Mutating a nanobody against a DUF930 domain-containing protein

The target was a DUF930 domain-containing protein: MMKLDLGARVEQRCNRRAMGLVGREHRGFHPDELVAYAYGDPRSSGAVVDASGAAVRSGNAWYHLAYSCQTSADGLKIERFKYSLGGAIPKGDWAEHYLVAP

The starting nanobody, numbered sequentially like the target, was: QVQLQESGGGLVQAGGSLRLSCTTSGFTDSISIVSWFRQAPGEEREFVGAIQLLFGITYYADSVKGRFTISRDNAKNTFYLQMNSLKTEDTAVYYCAARLRNYDGGKIIFYWGQGTQVTVSS

In silico complex, binder last:
């Protein structure tokens, strides 16, 4: 049974990994949402997702995020991951970028 | 250019259901995201939910999660917002919007519909 397109599975796993790494590597961060397309569409090809315009929510704020992610061919394991966490996104910009207020 | 037209709004009792439609036309091949917003009188426009067209992934505001569902007509140009278990707090003008594909962080281009009124009475 087909559950998710491979690309959707890859992106969802990459998003989950991004939130986990931000939470582990940035004191005081507890990510609970990620919008991979907030400031631009991710580039996806097979098992690779580059999300240069992502946003991640922690606490009462959203933050800019860029990540590059590669999974195994079946999308089940992360093989490479890197990211850059940016600054807080002004609250006035959230709605237009699909960012849910906490 | 992309044009959007909402329909299906109306008066409904609390606990009821309503399905809104958003019909897109024009150069629709460049749309990457279709989304729903709402605005009650005297309030700022509020994000309701979105569908990312590449993979069909949906995302919802917490206030509507579990009650509202976005879907797409297989024939292509119509998007739906199914609203169940409606509350008086859902009363608003509902807008659909389309965002064009943007890979490079350039100018984000939105097209908006004119809105459709949803009124939920107790």
């Amino acid at each position: 049974m087909m559950k998710l397109d491979l690309g959707a599975r890859v992106e969802q796993r990459c998003n989950r990994r991004a939130m986990g790494l931000v939470g582990r590597e940035h004191r005081g961060f507890h990510p609970d949402e990620l919008v991979a397309y907030a400031y631009g569409d991710p580039r996806s090809s097979g098992a690779v997702v580059d999300a240069s315009g992502a946003a991640v929510r922690s606490g009462n704020a959203w933050y800019h995020l860029a990540y590059s992610c590669q999974t195994s061919a079946d999308g089940l394991k992360i093989e490479r991951f890197k990211y850059s966490l940016g600054g807080a996104i002004p609250k006035g910009d959230w709605a237009e970028h699909y960012l849910v207020a906490p | 250019q992309v044009q959007l037209q909402e329909s299906g709004g109306g008066l409904v009792q609390a606990g009821g259901s309503l399905r809104l439609s958003c019909t897109t036309s024009g150069f629709t091949d460049s749309i990457s995201i279709v989304s729903w917003f709402r605005q009650a009188p005297g309030e700022e426009r509020e994000f309701v939910g979105a569908i990312q067209l590449l993979f069909g992934i949906t995302y919802y505001a917490d206030s509507v999660k579990g009650r509202f569902t976005i879907s797409r007509d297989n024939a292509k140009n119509t998007f739906y917002l199914q609203m169940n278990s409606l509350k008086t707090e859902d009363t608003a003008v509902y807008y659909c919007a389309a965002r064009l594909r943007n890979y490079d962080g350039g100018k984000i281009i939105f097209y908006w519909g004119q809105g459709t009124q949803v009124t939920v009475s107790s």

All structures and binding effects here were computed and would need confirming by experiment.

The first candidate combined R99L and F110N in the nanobody's CDR3. Arg99 had formed a salt bridge with target Asp41, hydrogen-bonded to the backbone of Tyr37 and Ala38, and touched Tyr98, while Phe110 lay against target Glu96 and Tyr98. The pair was predicted to impair binding severely. No reliable bound arrangement emerged, and the loss could not be assigned to either mutation alone.

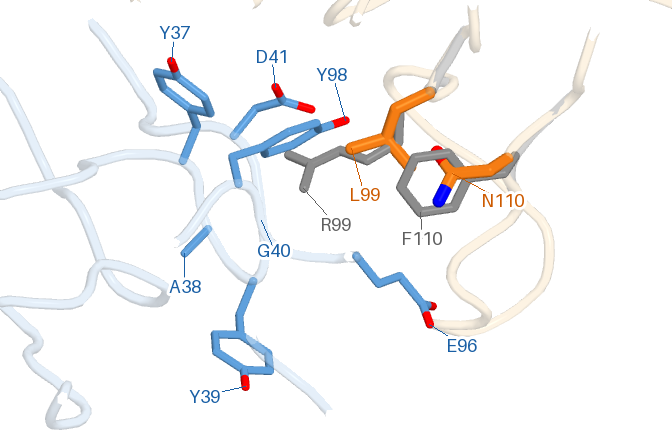
R99L and F110N overlaid on the earlier pose, with old side chains gray, new ones orange, and target residues, including Asp41, Glu96 and Tyr98, blue. Here and below, any dashes link polar atoms that lie close in one sampled model; the discussion ignores those that don't recur across predictions.

The next candidate paired I57W in CDR2 with G105S in CDR3. Ile57 had rested against target Ala8, and Gly105 had grazed target Tyr39. Predicted affinity fell far below that of the starting design. The nanobody could not be placed with confidence, so crowding of the target helix by the bulky tryptophan was only one possible cause.

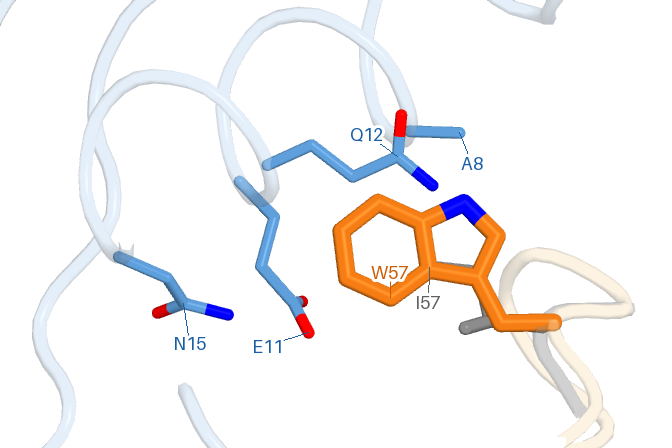
I57W overlaid on the earlier pose, beside target Ala8, Glu11, Gln12 and Asn15.

N102R changed a CDR3 residue whose backbone hydrogen-bonded to target Asp41. The variant's modelled engagement with the target faded. Arg102 kept those bonds, and CDR2 gained some contacts, but binder Tyr59 left target Val100 and binder Asp104 lost its salt bridge to target Arg43. The added positive charge may have disturbed that nearby pairing.

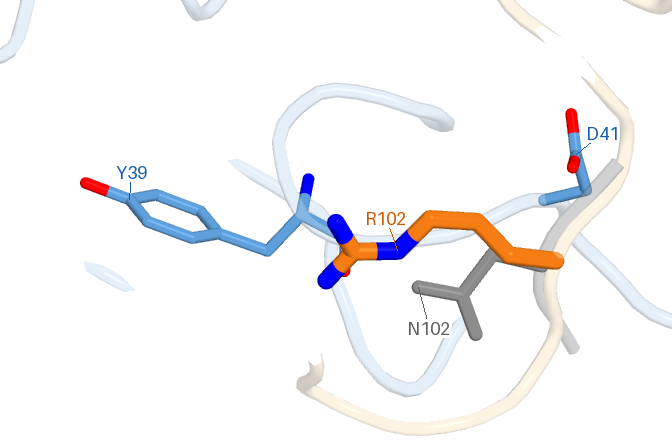
N102R beside target Tyr39 and Asp41.

Y103N replaced a CDR3 ring that lay against target Asp41 and Arg43. Swapped into the starting design, it impaired predicted binding. Asn103 made a backbone hydrogen bond to target Arg43 but lost the packing, suggesting that a small amide covered this surface less well than a ring.

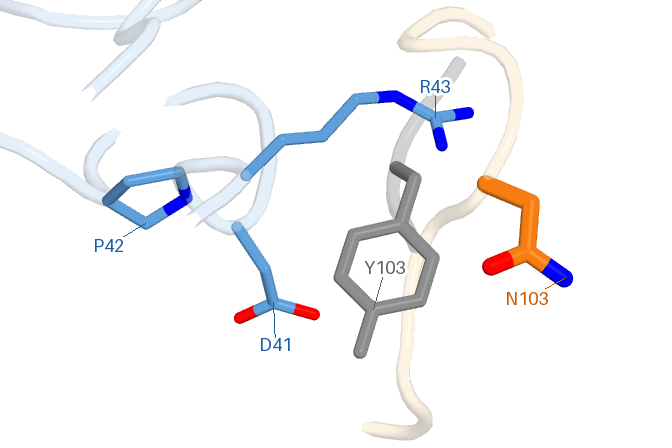
Y103N with target Asp41, Pro42 and Arg43.

I33V shortened a CDR1 side chain that touched target Tyr37 and Tyr98. The mutation was predicted to improve binding, and this candidate became the best design so far. Val33 still met the same tyrosines. Binder Phe47 gained target Ala95, binder Ile57 moved from target Ala8 to Glu11 and Gln12, and binder Tyr59 left target Val100. Trimming one carbon may have let the surrounding interface settle more favorably.

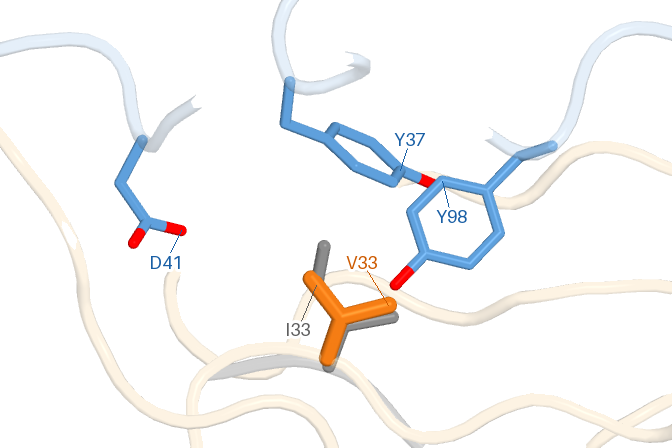
I33V with target Tyr37, Asp41 and Tyr98.

With Val33 carried forward, T58N in CDR2 was combined with I108T in CDR3. Thr58 had brushed target Tyr37, and Ile108 had leaned on target Tyr39. Computed affinity dropped sharply against the best design so far. Asn58 had no lasting contact, Thr108 only skimmed target Glu96 and His97, and binder Ile57 lost target Gln12. Losing hydrophobic contact with Tyr39 plausibly contributed, although neither mutation was tested alone.

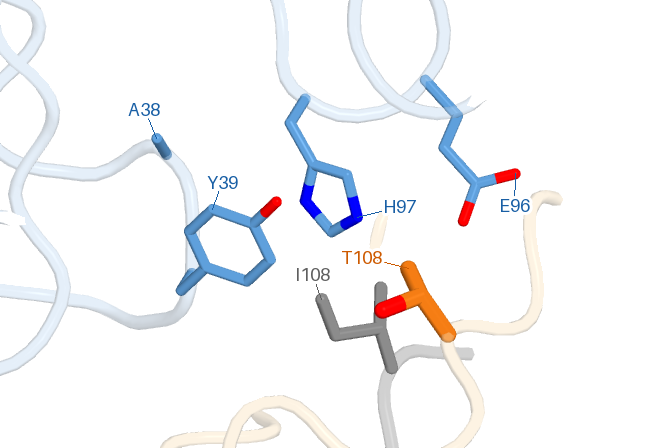
I108T with target Ala38, Tyr39, Glu96 and His97.

Q52M altered a CDR2 residue lying against target Tyr37. The variant's engagement was predicted to weaken. Met52 kept that contact and also reached target Asp41 and Pro42, while binder Ile57 lost target Gln12. Wider contact need not be better contact, and a nonpolar side chain may have been a poor neighbor for the charged Asp41.

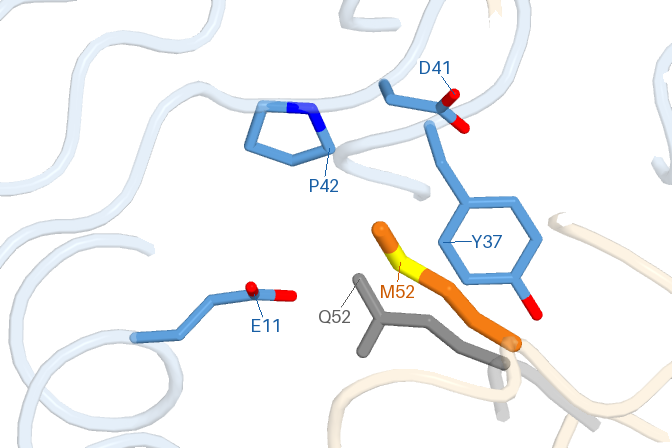
Q52M with target Glu11, Tyr37, Asp41 and Pro42.

F55G removed a CDR2 ring that covered target Gly7, Ala8, Glu11 and Ser44. Introduced into the best design so far, it greatly impaired modelled binding. Gly55 made only glancing contact with target Leu4 and Ala8. Small helix residues such as glycine and alanine leave room for a ring to lie close, and that space was probably left unfilled.

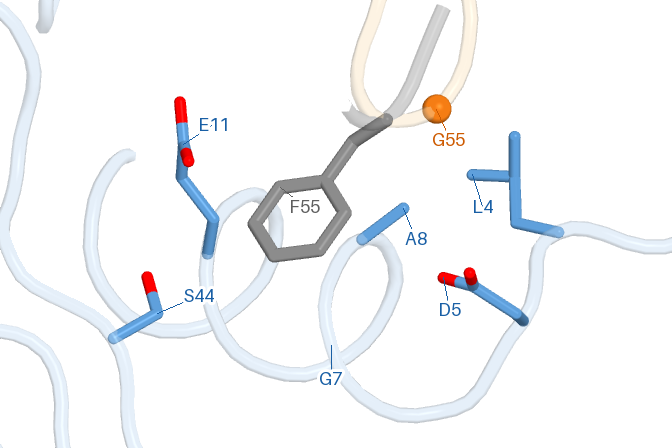
F55G near target Leu4, Gly7, Ala8, Glu11 and Ser44.

Y103M and G105V came together in CDR3, where Tyr103 had spanned target Asp41, Pro42 and Arg43 and Gly105 had grazed target Tyr39. The pair was expected to weaken binding substantially. Val105 still only grazed Tyr39, and Met103 held no stable contact. Binder Asn102 lost its bond to the backbone of target Asp41, and binder Asp104 its salt bridge to target Arg43. Either mutation could have unsettled the loop.

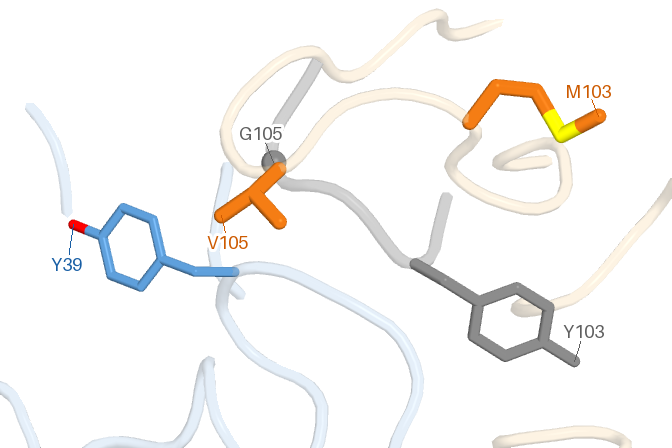
Y103M and G105V near target Tyr39, with the old binder overlaid on the new pose.

R99Q alone replaced the arginine that bonded to target Tyr37, Ala38 and Asp41 and touched Tyr98. Predicted affinity diminished steeply versus the best design so far, and no trustworthy complex was obtained. Glutamine can donate hydrogen bonds but is shorter and uncharged, so this position probably depended on arginine's reach and positive charge.

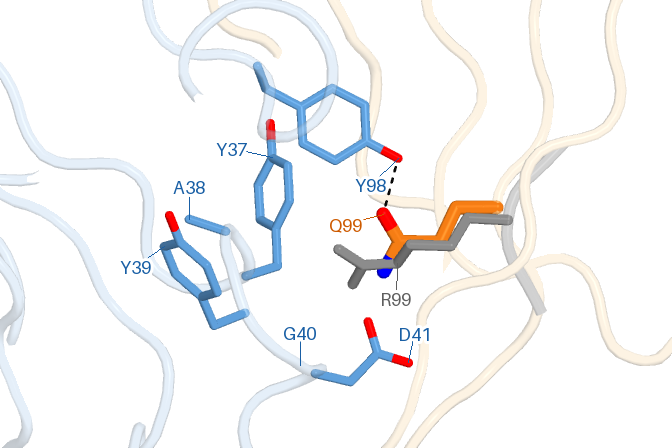
R99Q with target Tyr37, Ala38, Asp41 and Tyr98.

L100R changed a CDR3 leucine that scarcely reached target Asp41. The variant's computed engagement intensified, making it the best design so far. Arg100 remained just as marginal to the interface, so the contacts did not explain the gain. Longer-range attraction to the acidic Asp41 was one possibility.

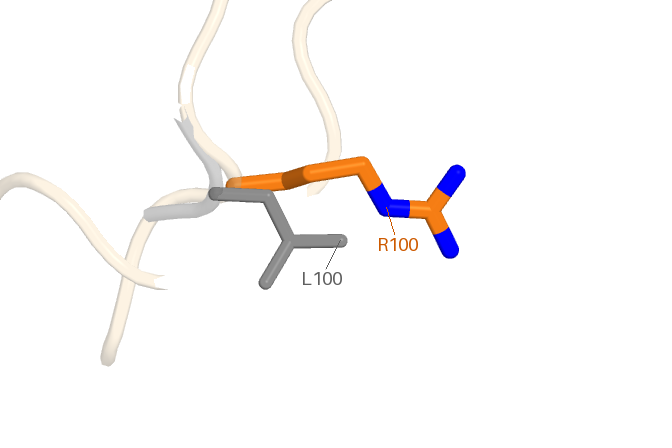
L100R, with no target residue near enough to be drawn.

On the design carrying Val33 and Arg100, Y103H exchanged the ring lying over target Asp41, Pro42 and Arg43. The swap left predicted binding about the same, and Tyr103 was kept. His103 rested against Asp41 and Arg43 and hydrogen-bonded to the Asp41 backbone. Set beside the asparagine and methionine candidates, this suggested that a flat aromatic ring was the useful feature.

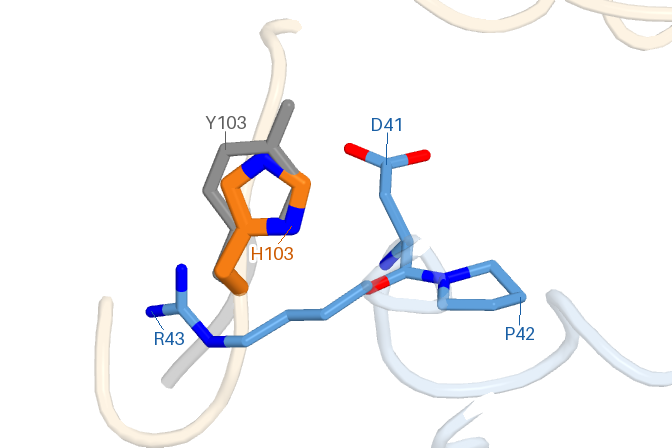
Y103H with target Asp41, Pro42 and Arg43.

R99P was then paired with Y103R. Arg99 had bonded to target Tyr37, Ala38 and Asp41, and Tyr103 had covered target Asp41 through Arg43. The combination was predicted to damage binding badly and gave no dependable bound structure. Proline cannot supply arginine's charge or hydrogen bonds, and binder Arg103 might have repelled target Arg43, but the effects could not be separated.

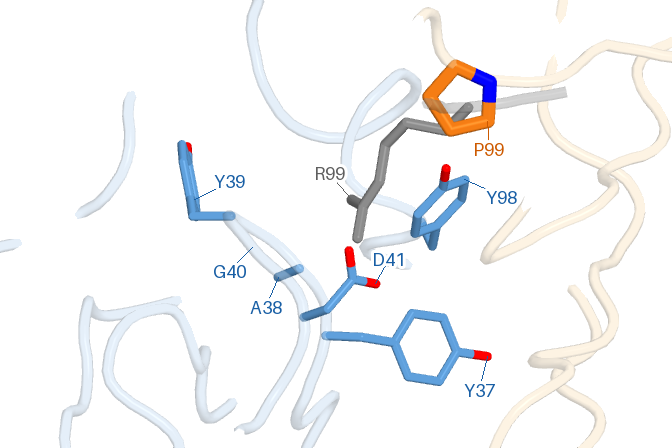
R99P overlaid on the earlier pose, near target Tyr37, Ala38, Asp41 and Tyr98.

T58L and I108P altered residues in light contact, Thr58 with target Tyr37 and Ile108 by then with target Tyr39 and His97. Modelled affinity declined from the best design so far. Leu58 still brushed Tyr37, Pro108 settled against His97, and binder Asp62 gained a salt bridge with target Arg57. These contacts did not account for the decline, though proline may have constrained CDR3 unfavorably.

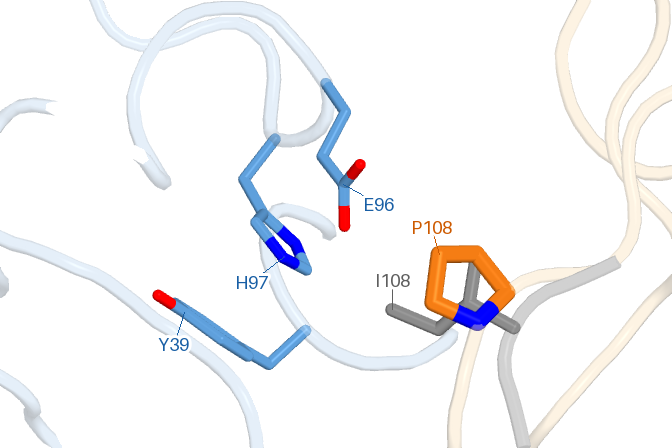
I108P with target Tyr39, Glu96 and His97.

Another candidate combined the reversion R100L with I108L. Arg100 had only skimmed target Asp41, as Ile108 had target Tyr39 and His97. This variant's predicted engagement strengthened, and it became the best design so far. Leu100 stayed peripheral, while Leu108 lay against Tyr39. The candidate differed from the earlier I33V design only at position 108, which pointed to Leu108 as the useful mutation. Leucine branches farther from the backbone than isoleucine and may have fitted the tyrosine ring better.

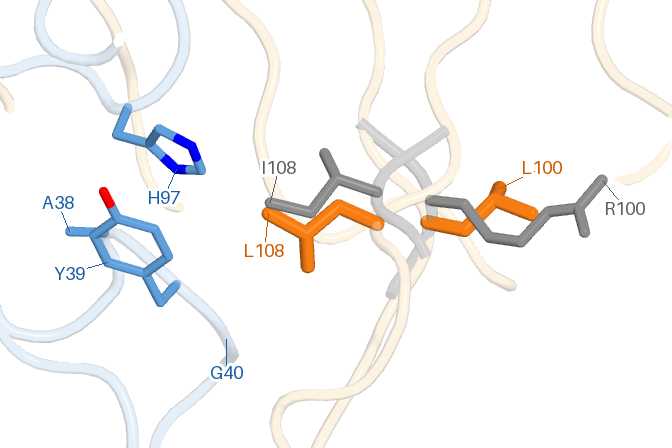
I108L and R100L with target Ala38, Tyr39, Gly40 and His97.

F55Y and L108P were made on that design. Phe55 had covered target Gly7, Ala8, Glu11 and Ser44, and Leu108 had met target Tyr39. Swapped in together, they strongly impaired computed binding. Tyr55 kept the ring's contacts except for Glu11, and Pro108 had no consistent partner. Loss of the Tyr39 contact was a plausible cause, though the added hydroxyl at position 55 could also have mattered.

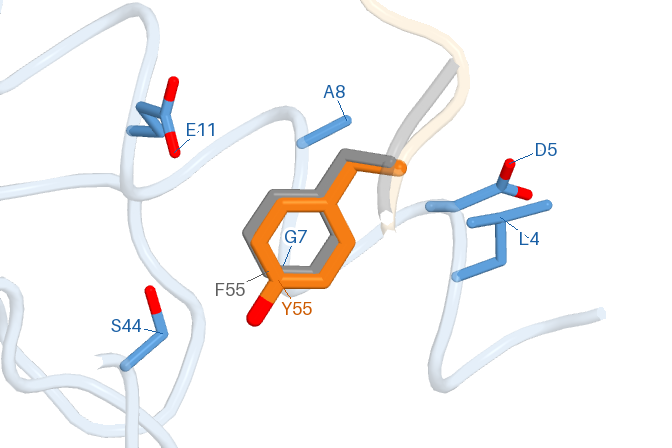
F55Y near target Gly7, Ala8, Glu11 and Ser44.

I57Q replaced a CDR2 residue that touched target Glu11 and Tyr37 and hydrogen-bonded to the latter through its own backbone. The mutation was predicted to weaken binding. Gln57 preserved the Tyr37 interactions but lost Glu11, suggesting that a flexible polar side chain filled this space less well than a compact hydrophobic one.

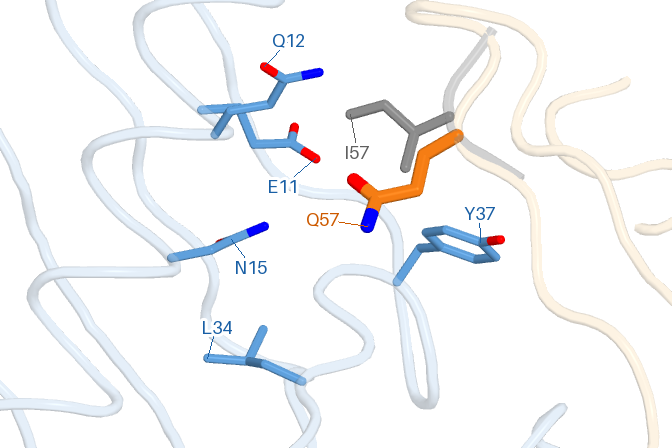
I57Q with target Glu11, Gln12, Asn15, Leu34 and Tyr37.

V33I restored the original CDR1 residue where valine sat against target Tyr37 and Tyr98. Predicted affinity diminished relative to the best design so far. Ile33 touched the same tyrosines, but binder Ile57 lost target Glu11 and its backbone bond to Tyr37. Binder Tyr59 regained target Val100 while losing its hydrogen bond to the target Leu34 backbone. This supported the inference that bulk at position 33 influenced how CDR2 was seated.

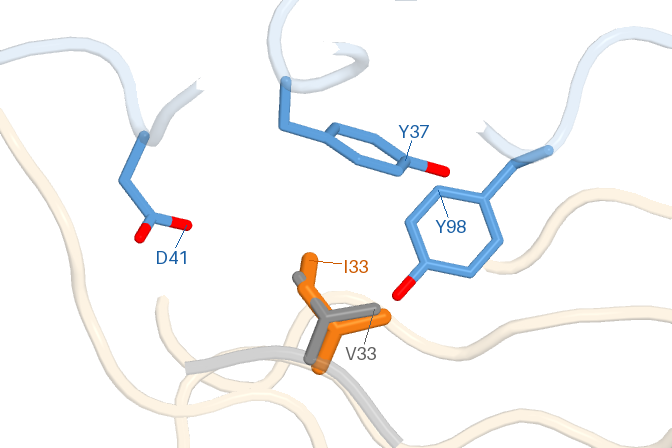
V33I with target Tyr37, Asp41 and Tyr98.

The best design overall carried I33V and I108L. It was predicted to bind far better than the starting nanobody, with a confidently modelled interface.

Its sequence was: QVQLQESGGGLVQAGGSLRLSCTTSGFTDSISVVSWFRQAPGEEREFVGAIQLLFGITYYADSVKGRFTISRDNAKNTFYLQMNSLKTEDTAVYYCAARLRNYDGGKLIFYWGQGTQVTVSS

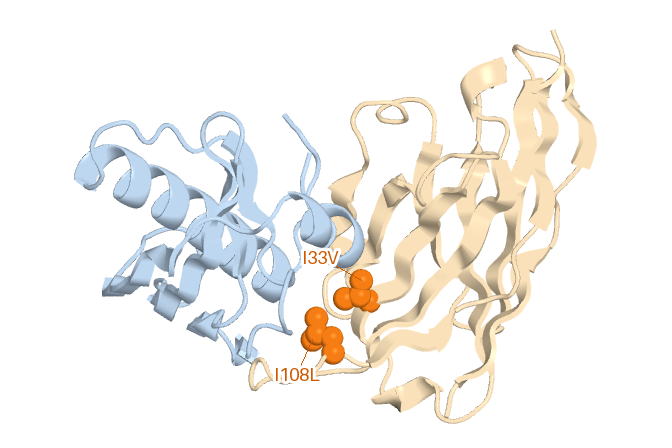
The final complex, with the target pale blue, the binder pale orange, and the I33V and I108L side chains as orange spheres.

The predictions favored a binder that held the target's Tyr37 to Arg43 stretch with CDR3. That meant arginine at binder position 99 for target Asp41 and the nearby backbone, tyrosine or histidine at 103, and leucine at 108 against target Tyr39. The backbone bonds of binder Asn102 and the salt bridge from binder Asp104 to target Arg43 accompanied this arrangement. In the other loops, the predictions favored a small hydrophobic valine at 33 against target Tyr37 and Tyr98, glutamine over methionine at 52, phenylalanine at 55 on the target helix, and isoleucine at 57.

They disfavored replacing binder Arg99, removing the rings at 55 or 103, and placing arginine at 102 or glutamine at 57. Threonine or proline at 108, tryptophan at 57, tyrosine at 55, and replacements of Thr58 or Gly105 also appeared in poorer candidates, though always alongside another mutation.